# Nanobody substitutions against a putative endonuclease

The target is a putative endonuclease from Fibrobacter.

Target sequence: MRFHNYYVYLLTTSDNSVFYTGVTNDLVRRIVEHKVHLNKGFTDKYNITKLVYYELFHNVDEAIKREKQLKRYPRTWKAHLIASMNAEWNDLSESIGVTKKIIESARNGIGVPGTSPGRQC

Starting nanobody, numbered sequentially rather than by an antibody scheme: QVQLQESGGGLVQAGGSLRLSCTTSGFTSSIAPVSWFRQAPGEEREFVGAIFSKDGKTDYADSVKGRFTISRDNAKNTFYLQMNSLKTEDTAVYYCAALVRSPRKPGILEDYWGQGTQVTVSS

Backbone model:
Amino acid sequence: MRFHNYYVYLLTTSDNSVFYTGVTNDLVRRIVEHKVHLNKGFTDKYNITKLVYYELFHNVDEAIKREKQLKRYPRTWKAHLIASMNAEWNDLSESIGVTKKIIESARNGIGVPGTSPGRQC
Amino acid sequence: QVQLQESGGGLVQAGGSLRLSCTTSGFTSSIAPVSWFRQAPGEEREFVGAIFSKDGKTDYADSVKGRFTISRDNAKNTFYLQMNSLKTEDTAVYYCAALVRSPRKPGILEDYWGQGTQVTVSS
Repeated sequence: MRFHNYYVYLLTTSDNSVFYTGVTNDLVRRIVEHKVHLNKGFTDKYNITKLVYYELFHNVDEAIKREKQLKRYPRTWKAHLIASMNAEWNDLSESIGVTKKIIESARNGIGVPGTSPGRQC
Repeated sequence: QVQLQESGGGLVQAGGSLRLSCTTSGFTSSIAPVSWFRQAPGEEREFVGAIFSKDGKTDYADSVKGRFTISRDNAKNTFYLQMNSLKTEDTAVYYCAALVRSPRKPGILEDYWGQGTQVTVSS
């Protein structure tokens, strides 16, 4: 039997002022994409790259439903979710395998190796 | 079973006051964040204000700041929305909602909603 992984996640700015809600089947790759795309060249105000919260699902419909749910949550509820599991508001990227080395490789045009558990659309 | 029930809605003249109550059960009201929302006909549901679980701090939408106050009574498992200086644009169905640990998905918080109570502000 094979399990598929889907992640619903929250990103924020370095000052914790703006939130982004997303869903993906490859959290490491998606976070790298956020860090390299949002970190370079075009806009200072929307550098939303700090991973502060995520939830794992094995069913895509449940993950999509949860993402829509979280998108509707007010800022104060998103902050409460984050604090309940990540009280220090740490960037969780390194703990999931998004290292500085991987980010630099992606920034220099070397893609992240295919480490995702599966790509389902 | 998590339940929330709003009460105290009704008809009030502009400039008047009204207090809504949100009675809760199935969770510990002192540790759950509770929020008030409202929805006017044809409009999206709008955040009104919240009370945080840990420190009891409150936050309000700009449109109601200074006029509305949220409080709680842990002994009665009840949250209040005190609405003062009411305006016709405050007319809406008011909902209370809480984030509570899901009984079905450990480690996940989910939102639970009351059925709403109508507030009508006449000029």

Nothing here is measured: every structure and every effect on binding is a prediction.

## Round 1: A97→I/L109→S

In the binder's CDR3, A97 rests against target W77, while L109 touches target L81 and makes a backbone hydrogen bond to target R66. Following A97→I/L109→S, the target is predicted to be bound far worse than by the starting design, which remains the incumbent.

The variant has no reliable pose. Isoleucine may crowd W77, or serine may give up useful packing, but the two effects cannot be separated.

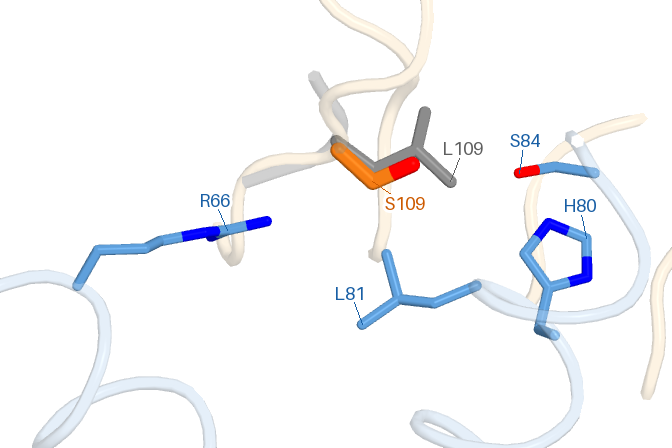
L109→S overlaid on the earlier pose, with the old side chain gray, the new one orange, and target R66, H80, L81 and S84 blue. Only one of the repeated predictions is pictured each time, with dashes for its possible hydrogen bonds; the text counts only contacts that most of the models share.

## Round 2: P33→V/L99→I

Binder P33 in CDR1 touches target H80, and L99 in CDR3 sits among target Y73, W77, H80 and L81. The P33→V/L99→I variant is expected to lose much of its affinity and is dropped.

No dependable binding geometry emerges. Isoleucine branches closer to the backbone than leucine and may fit this site poorly, though the valine could also be responsible.

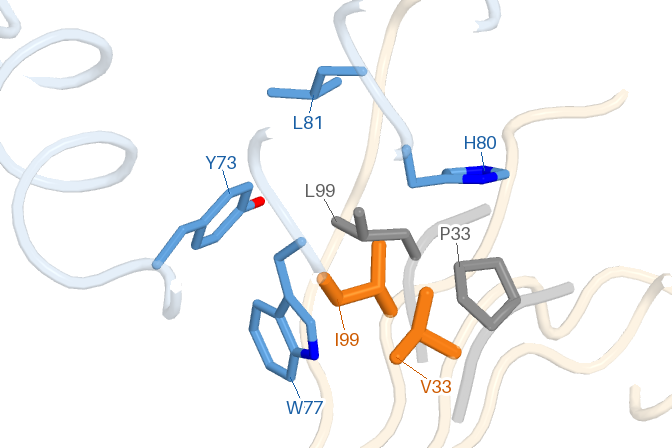
P33→V/L99→I with target Y73, W77, H80 and L81.

## Round 3: D59→Q

Binder D59 in CDR2 lies against target T76. Under D59→Q, the modelled interface becomes far weaker, so aspartate stays.

The variant cannot be placed with confidence. Glutamine is longer and uncharged, but a contact with a neutral threonine does not explain so large a loss.

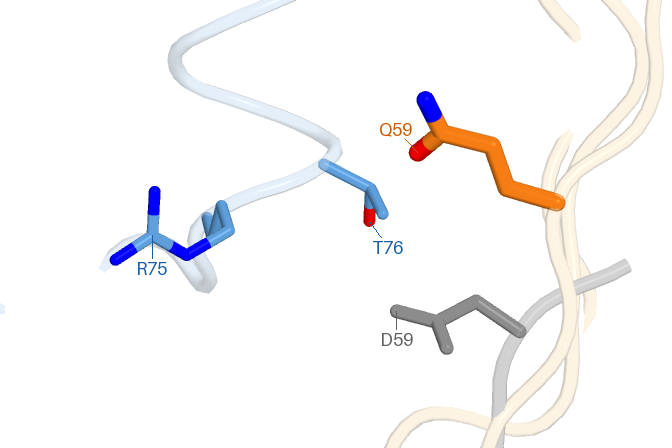
D59→Q with target R75 and T76.

## Round 4: L99→F

L99→F puts an aromatic ring where the binder's leucine meets target Y73, W77, H80 and L81. Predicted binding worsens sharply, and the incumbent stands.

There is no trustworthy pose to inspect. A rigid phenyl ring plausibly does not fit the space that leucine fills.

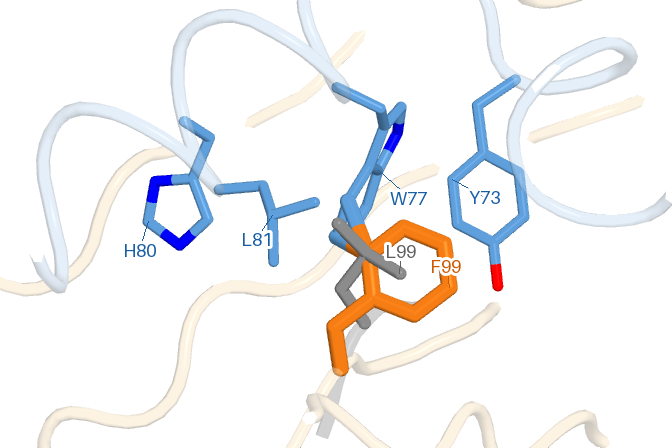
L99→F among target Y73, W77, H80 and L81.

## Round 5: K105→R

Binder K105 in CDR3 forms a salt bridge with target E62. Following K105→R, the target is predicted to be bound better, and the variant becomes the incumbent.

R105 pairs with target E55 instead, hydrogen-bonds to the backbone of target L56 and lies against target F57, which binder I108 no longer touches. Its broad, flat guanidinium group can donate hydrogen bonds and pack at once, which probably outweighs the nearby positive charge of target R66.

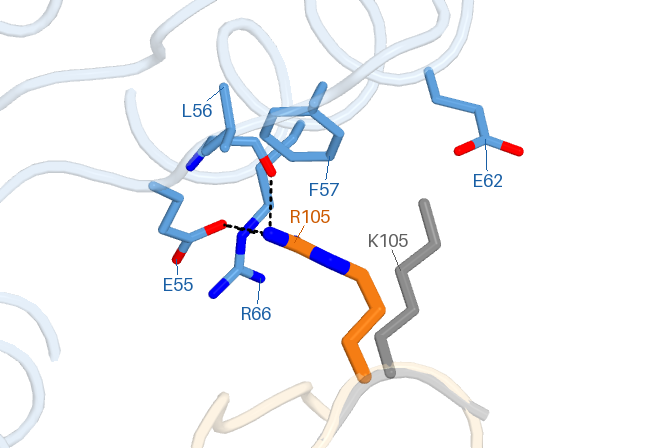
K105→R with target E55, L56, F57, E62 and R66.

## Round 6: L109→H

In the incumbent, L109 contacts target L81 and S84, and its backbone bonds to target R66. The L109→H variant is computed to lose affinity and is set aside.

Histidine keeps the backbone bond and touches target H80 and L81, and binder L99 gains contact with L81. However, binder R105 loses its salt bridge to target E55, which may contribute to the decline.

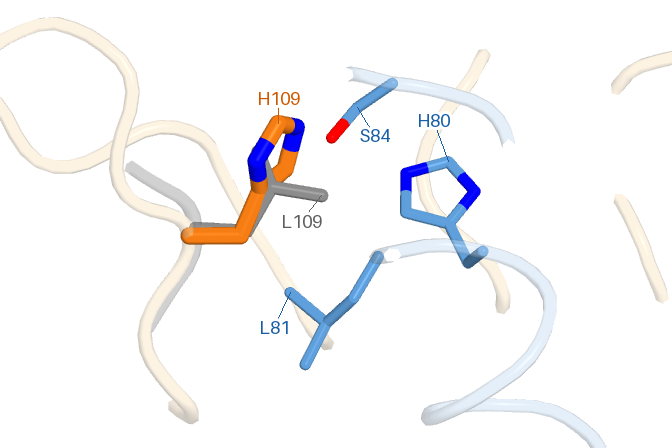
L109→H with target H80, L81 and S84.

## Round 7: A32→K

Binder A32 in CDR1 only grazes target H80. Under A32→K, the predicted interface becomes weaker, and alanine is retained.

Lysine also makes little contact with H80, while binder D111 loses its backbone hydrogen bond to target Y73. The long, charged side chain seems to offer nothing in return.

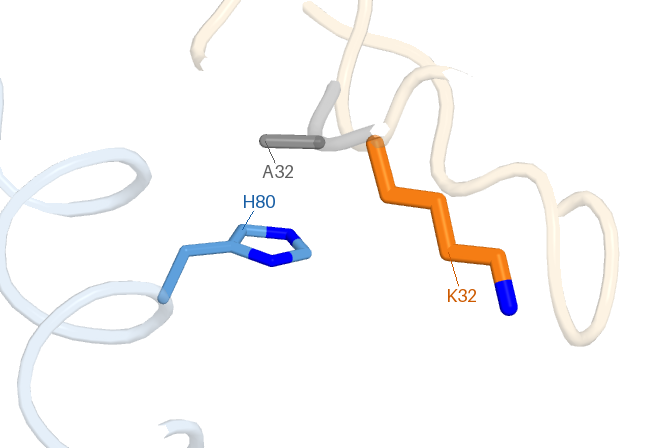
A32→K beside target H80.

## Round 8: P33→I/E110→D

Binder P33 rests on target H80, and E110 in CDR3 just brushes target R66 and Y73. With P33→I/E110→D, computed binding worsens greatly, and neither substitution is kept.

I33 still touches H80, and D110 gains a salt bridge to R66 and a hydrogen bond to target Q69. Binder F47 reaches target T76, but binder D111 loses its backbone bond to Y73. These mostly favorable-looking contacts do not explain the result, and neither substitution can be blamed alone.

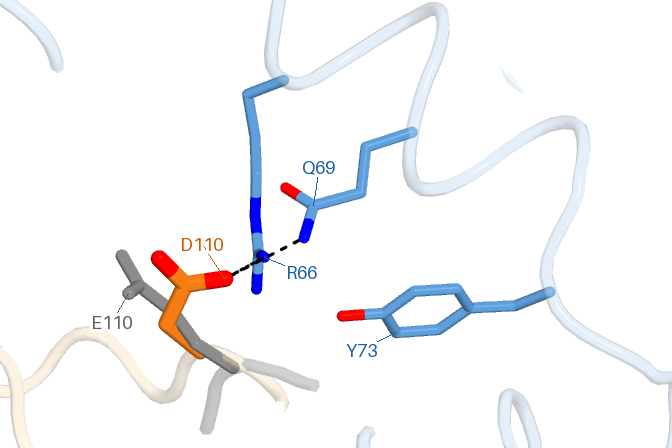
E110→D with target R66, Q69 and Y73.

## Round 9: P33→I/L109→H

Binder P33 contacts target H80, while L109 contacts target L81 and S84 and bonds through its backbone to target R66. Following P33→I/L109→H, the target is expected to be bound better than by the incumbent. Both substitutions are carried forward with R105.

I33 touches target W77 as well as H80. H109 keeps the backbone bond, lies against H80 and L81, and hydrogen-bonds to H80. Elsewhere, binder D59 gains a hydrogen bond to target T76 and binder L99 meets L81, while binder R105 and D111 lose their links to target E55 and Q69, respectively.

Since L109→H alone is unfavorable, I33 helps in this background, perhaps by settling H80 where H109 can bond to it.

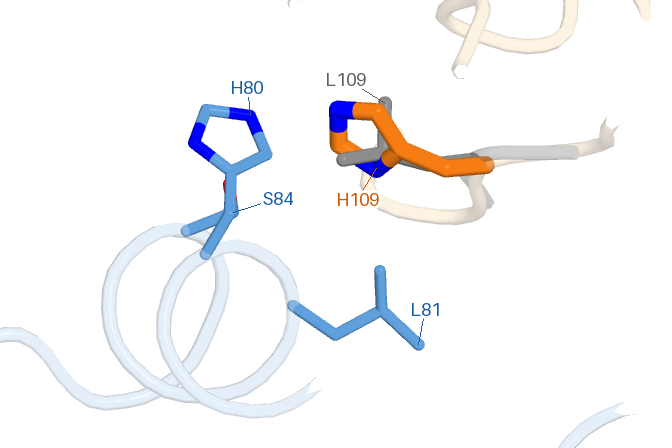
L109→H alongside target H80, L81 and S84.

## Round 10: L99→H

Binder L99 nestles among target Y73, W77, H80 and L81. The L99→H variant is predicted to lose a great deal of affinity, so leucine stays.

No convincing pose results. A polar ring probably suits this largely hydrophobic site in neither shape nor chemistry.

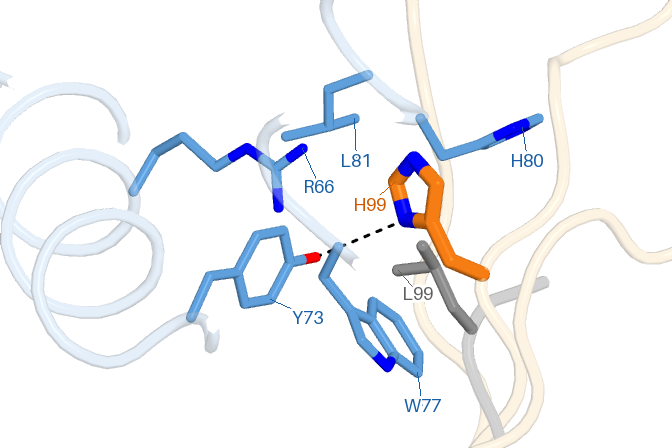
L99→H with target R66, Y73, W77, H80 and L81.

## Round 11: I108→Y

Binder I108 in CDR3 leans on target E55. Under I108→Y, the modelled interface becomes stronger, and this variant takes over as the incumbent.

Tyrosine touches the same residue, and the salt bridge from binder R105 to E55 returns. The benefit may be indirect, with the ring holding the glutamate in place for the arginine.

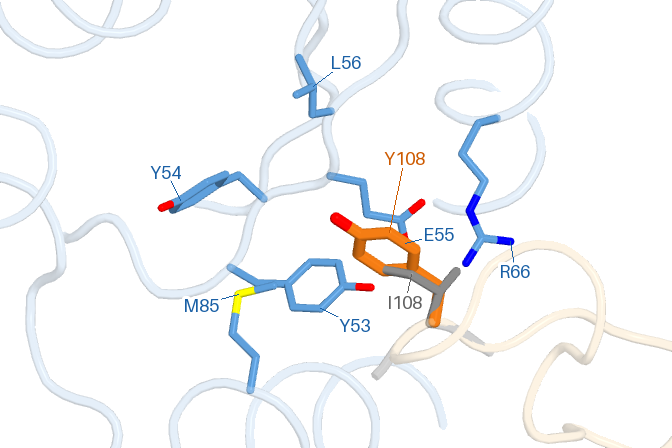
I108→Y with target Y53, Y54, E55, L56, R66 and M85.

## Round 12: L99→F

L99→F now enters a binder carrying I33, R105, Y108 and H109, in which the leucine still contacts target Y73, W77, H80 and L81. Predicted binding worsens severely, and the incumbent is unchanged.

Again the pose is unresolved. The same result in two backgrounds suggests a local mismatch between the ring and this site.

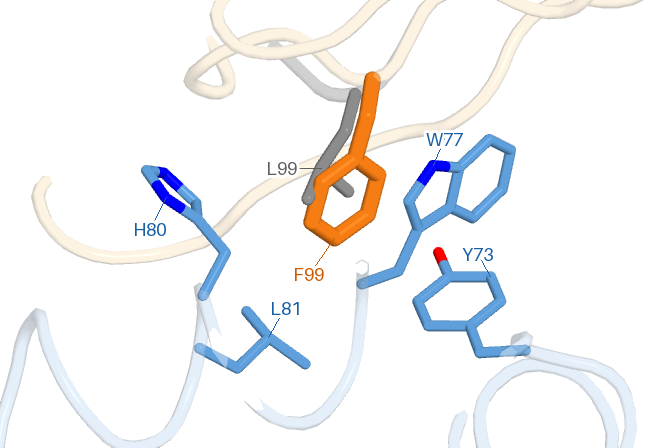
L99→F with target Y73, W77, H80 and L81.

## Round 13: D59→E

Binder D59 hydrogen-bonds to target T76. Following D59→E, the target is predicted to be bound about as well as by the incumbent, which keeps its place.

Glutamate preserves the hydrogen bond. It is about as long as the poorly tolerated glutamine, so charge may matter more than length, although the two are tested in different backgrounds.

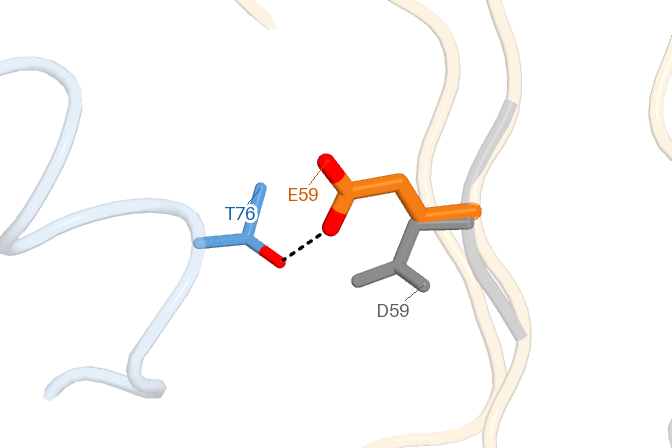
D59→E beside target T76.

## Round 14: A32→Y

Binder A32 now sits against target H80. The A32→Y variant is expected to suffer a large loss of affinity and is discarded.

Tyrosine contacts target S84 instead, and the hydrogen bond to the backbone of target L56 passes from binder R105 to Y108. Together with the lysine result, this suggests that large side chains here disturb the fit elsewhere.

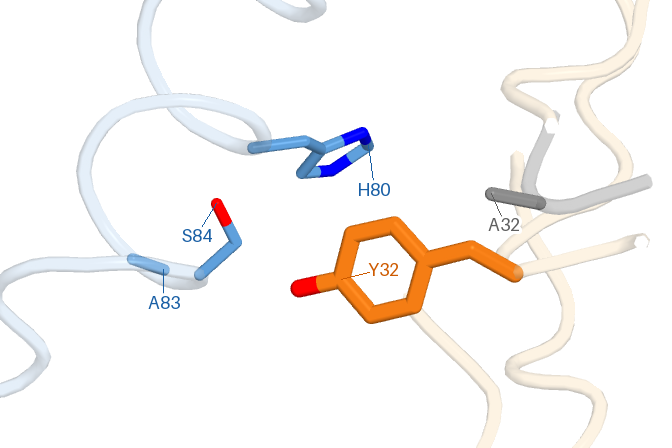
A32→Y with target H80, A83 and S84.

## Round 15: A97→R

The methyl group of binder A97 touches target W77. Under A97→R, the computed interface becomes far weaker, and alanine remains.

The variant finds no reliable placement. Arginine probably lacks room beside the tryptophan, a reading that also fits the earlier variant containing I97.

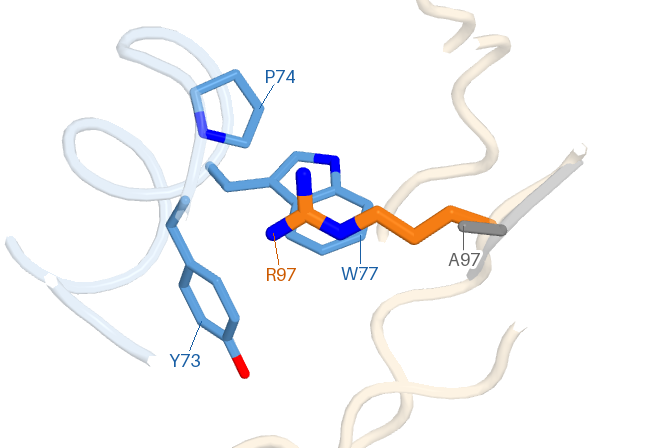
A97→R overlaid on the earlier pose, with target Y73, P74 and W77.

## The resulting design

The best design comes from round 11 and carries P33→I/K105→R/I108→Y/L109→H. It is predicted to bind far better than the start, with a confidently modelled interface.

Final sequence: QVQLQESGGGLVQAGGSLRLSCTTSGFTSSIAIVSWFRQAPGEEREFVGAIFSKDGKTDYADSVKGRFTISRDNAKNTFYLQMNSLKTEDTAVYYCAALVRSPRRPGYHEDYWGQGTQVTVSS

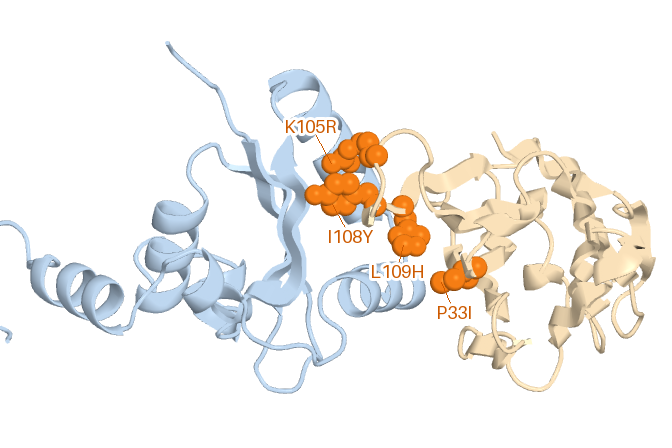
The whole final complex, with the target pale blue, the binder pale orange and the side chains that differ from the start as orange spheres.

## What this target wants from a binder

The predictions favor a close fit around target W77 and H80. Binder I33, S35, F37, A97, L99, D111 and W113 surround W77, with hydrogen bonds from S35 to W77 and from D111 to target Y73. Leucine is preferred at binder position 99 and small alanines at 32 and 97. At target H80, binder I33 and H109 are favored as a pair.

Around target E55, the predictions favor arginine at binder position 105 with tyrosine at 108. Facing target T76, binder position 59 does about equally well with either acidic residue.

They argue against rings at binder position 99, large side chains at 32 or 97, glutamine at 59, and H109 without I33. Added contacts alone are no guide, since P33→I/E110→D gains a salt bridge yet is predicted to bind far worse.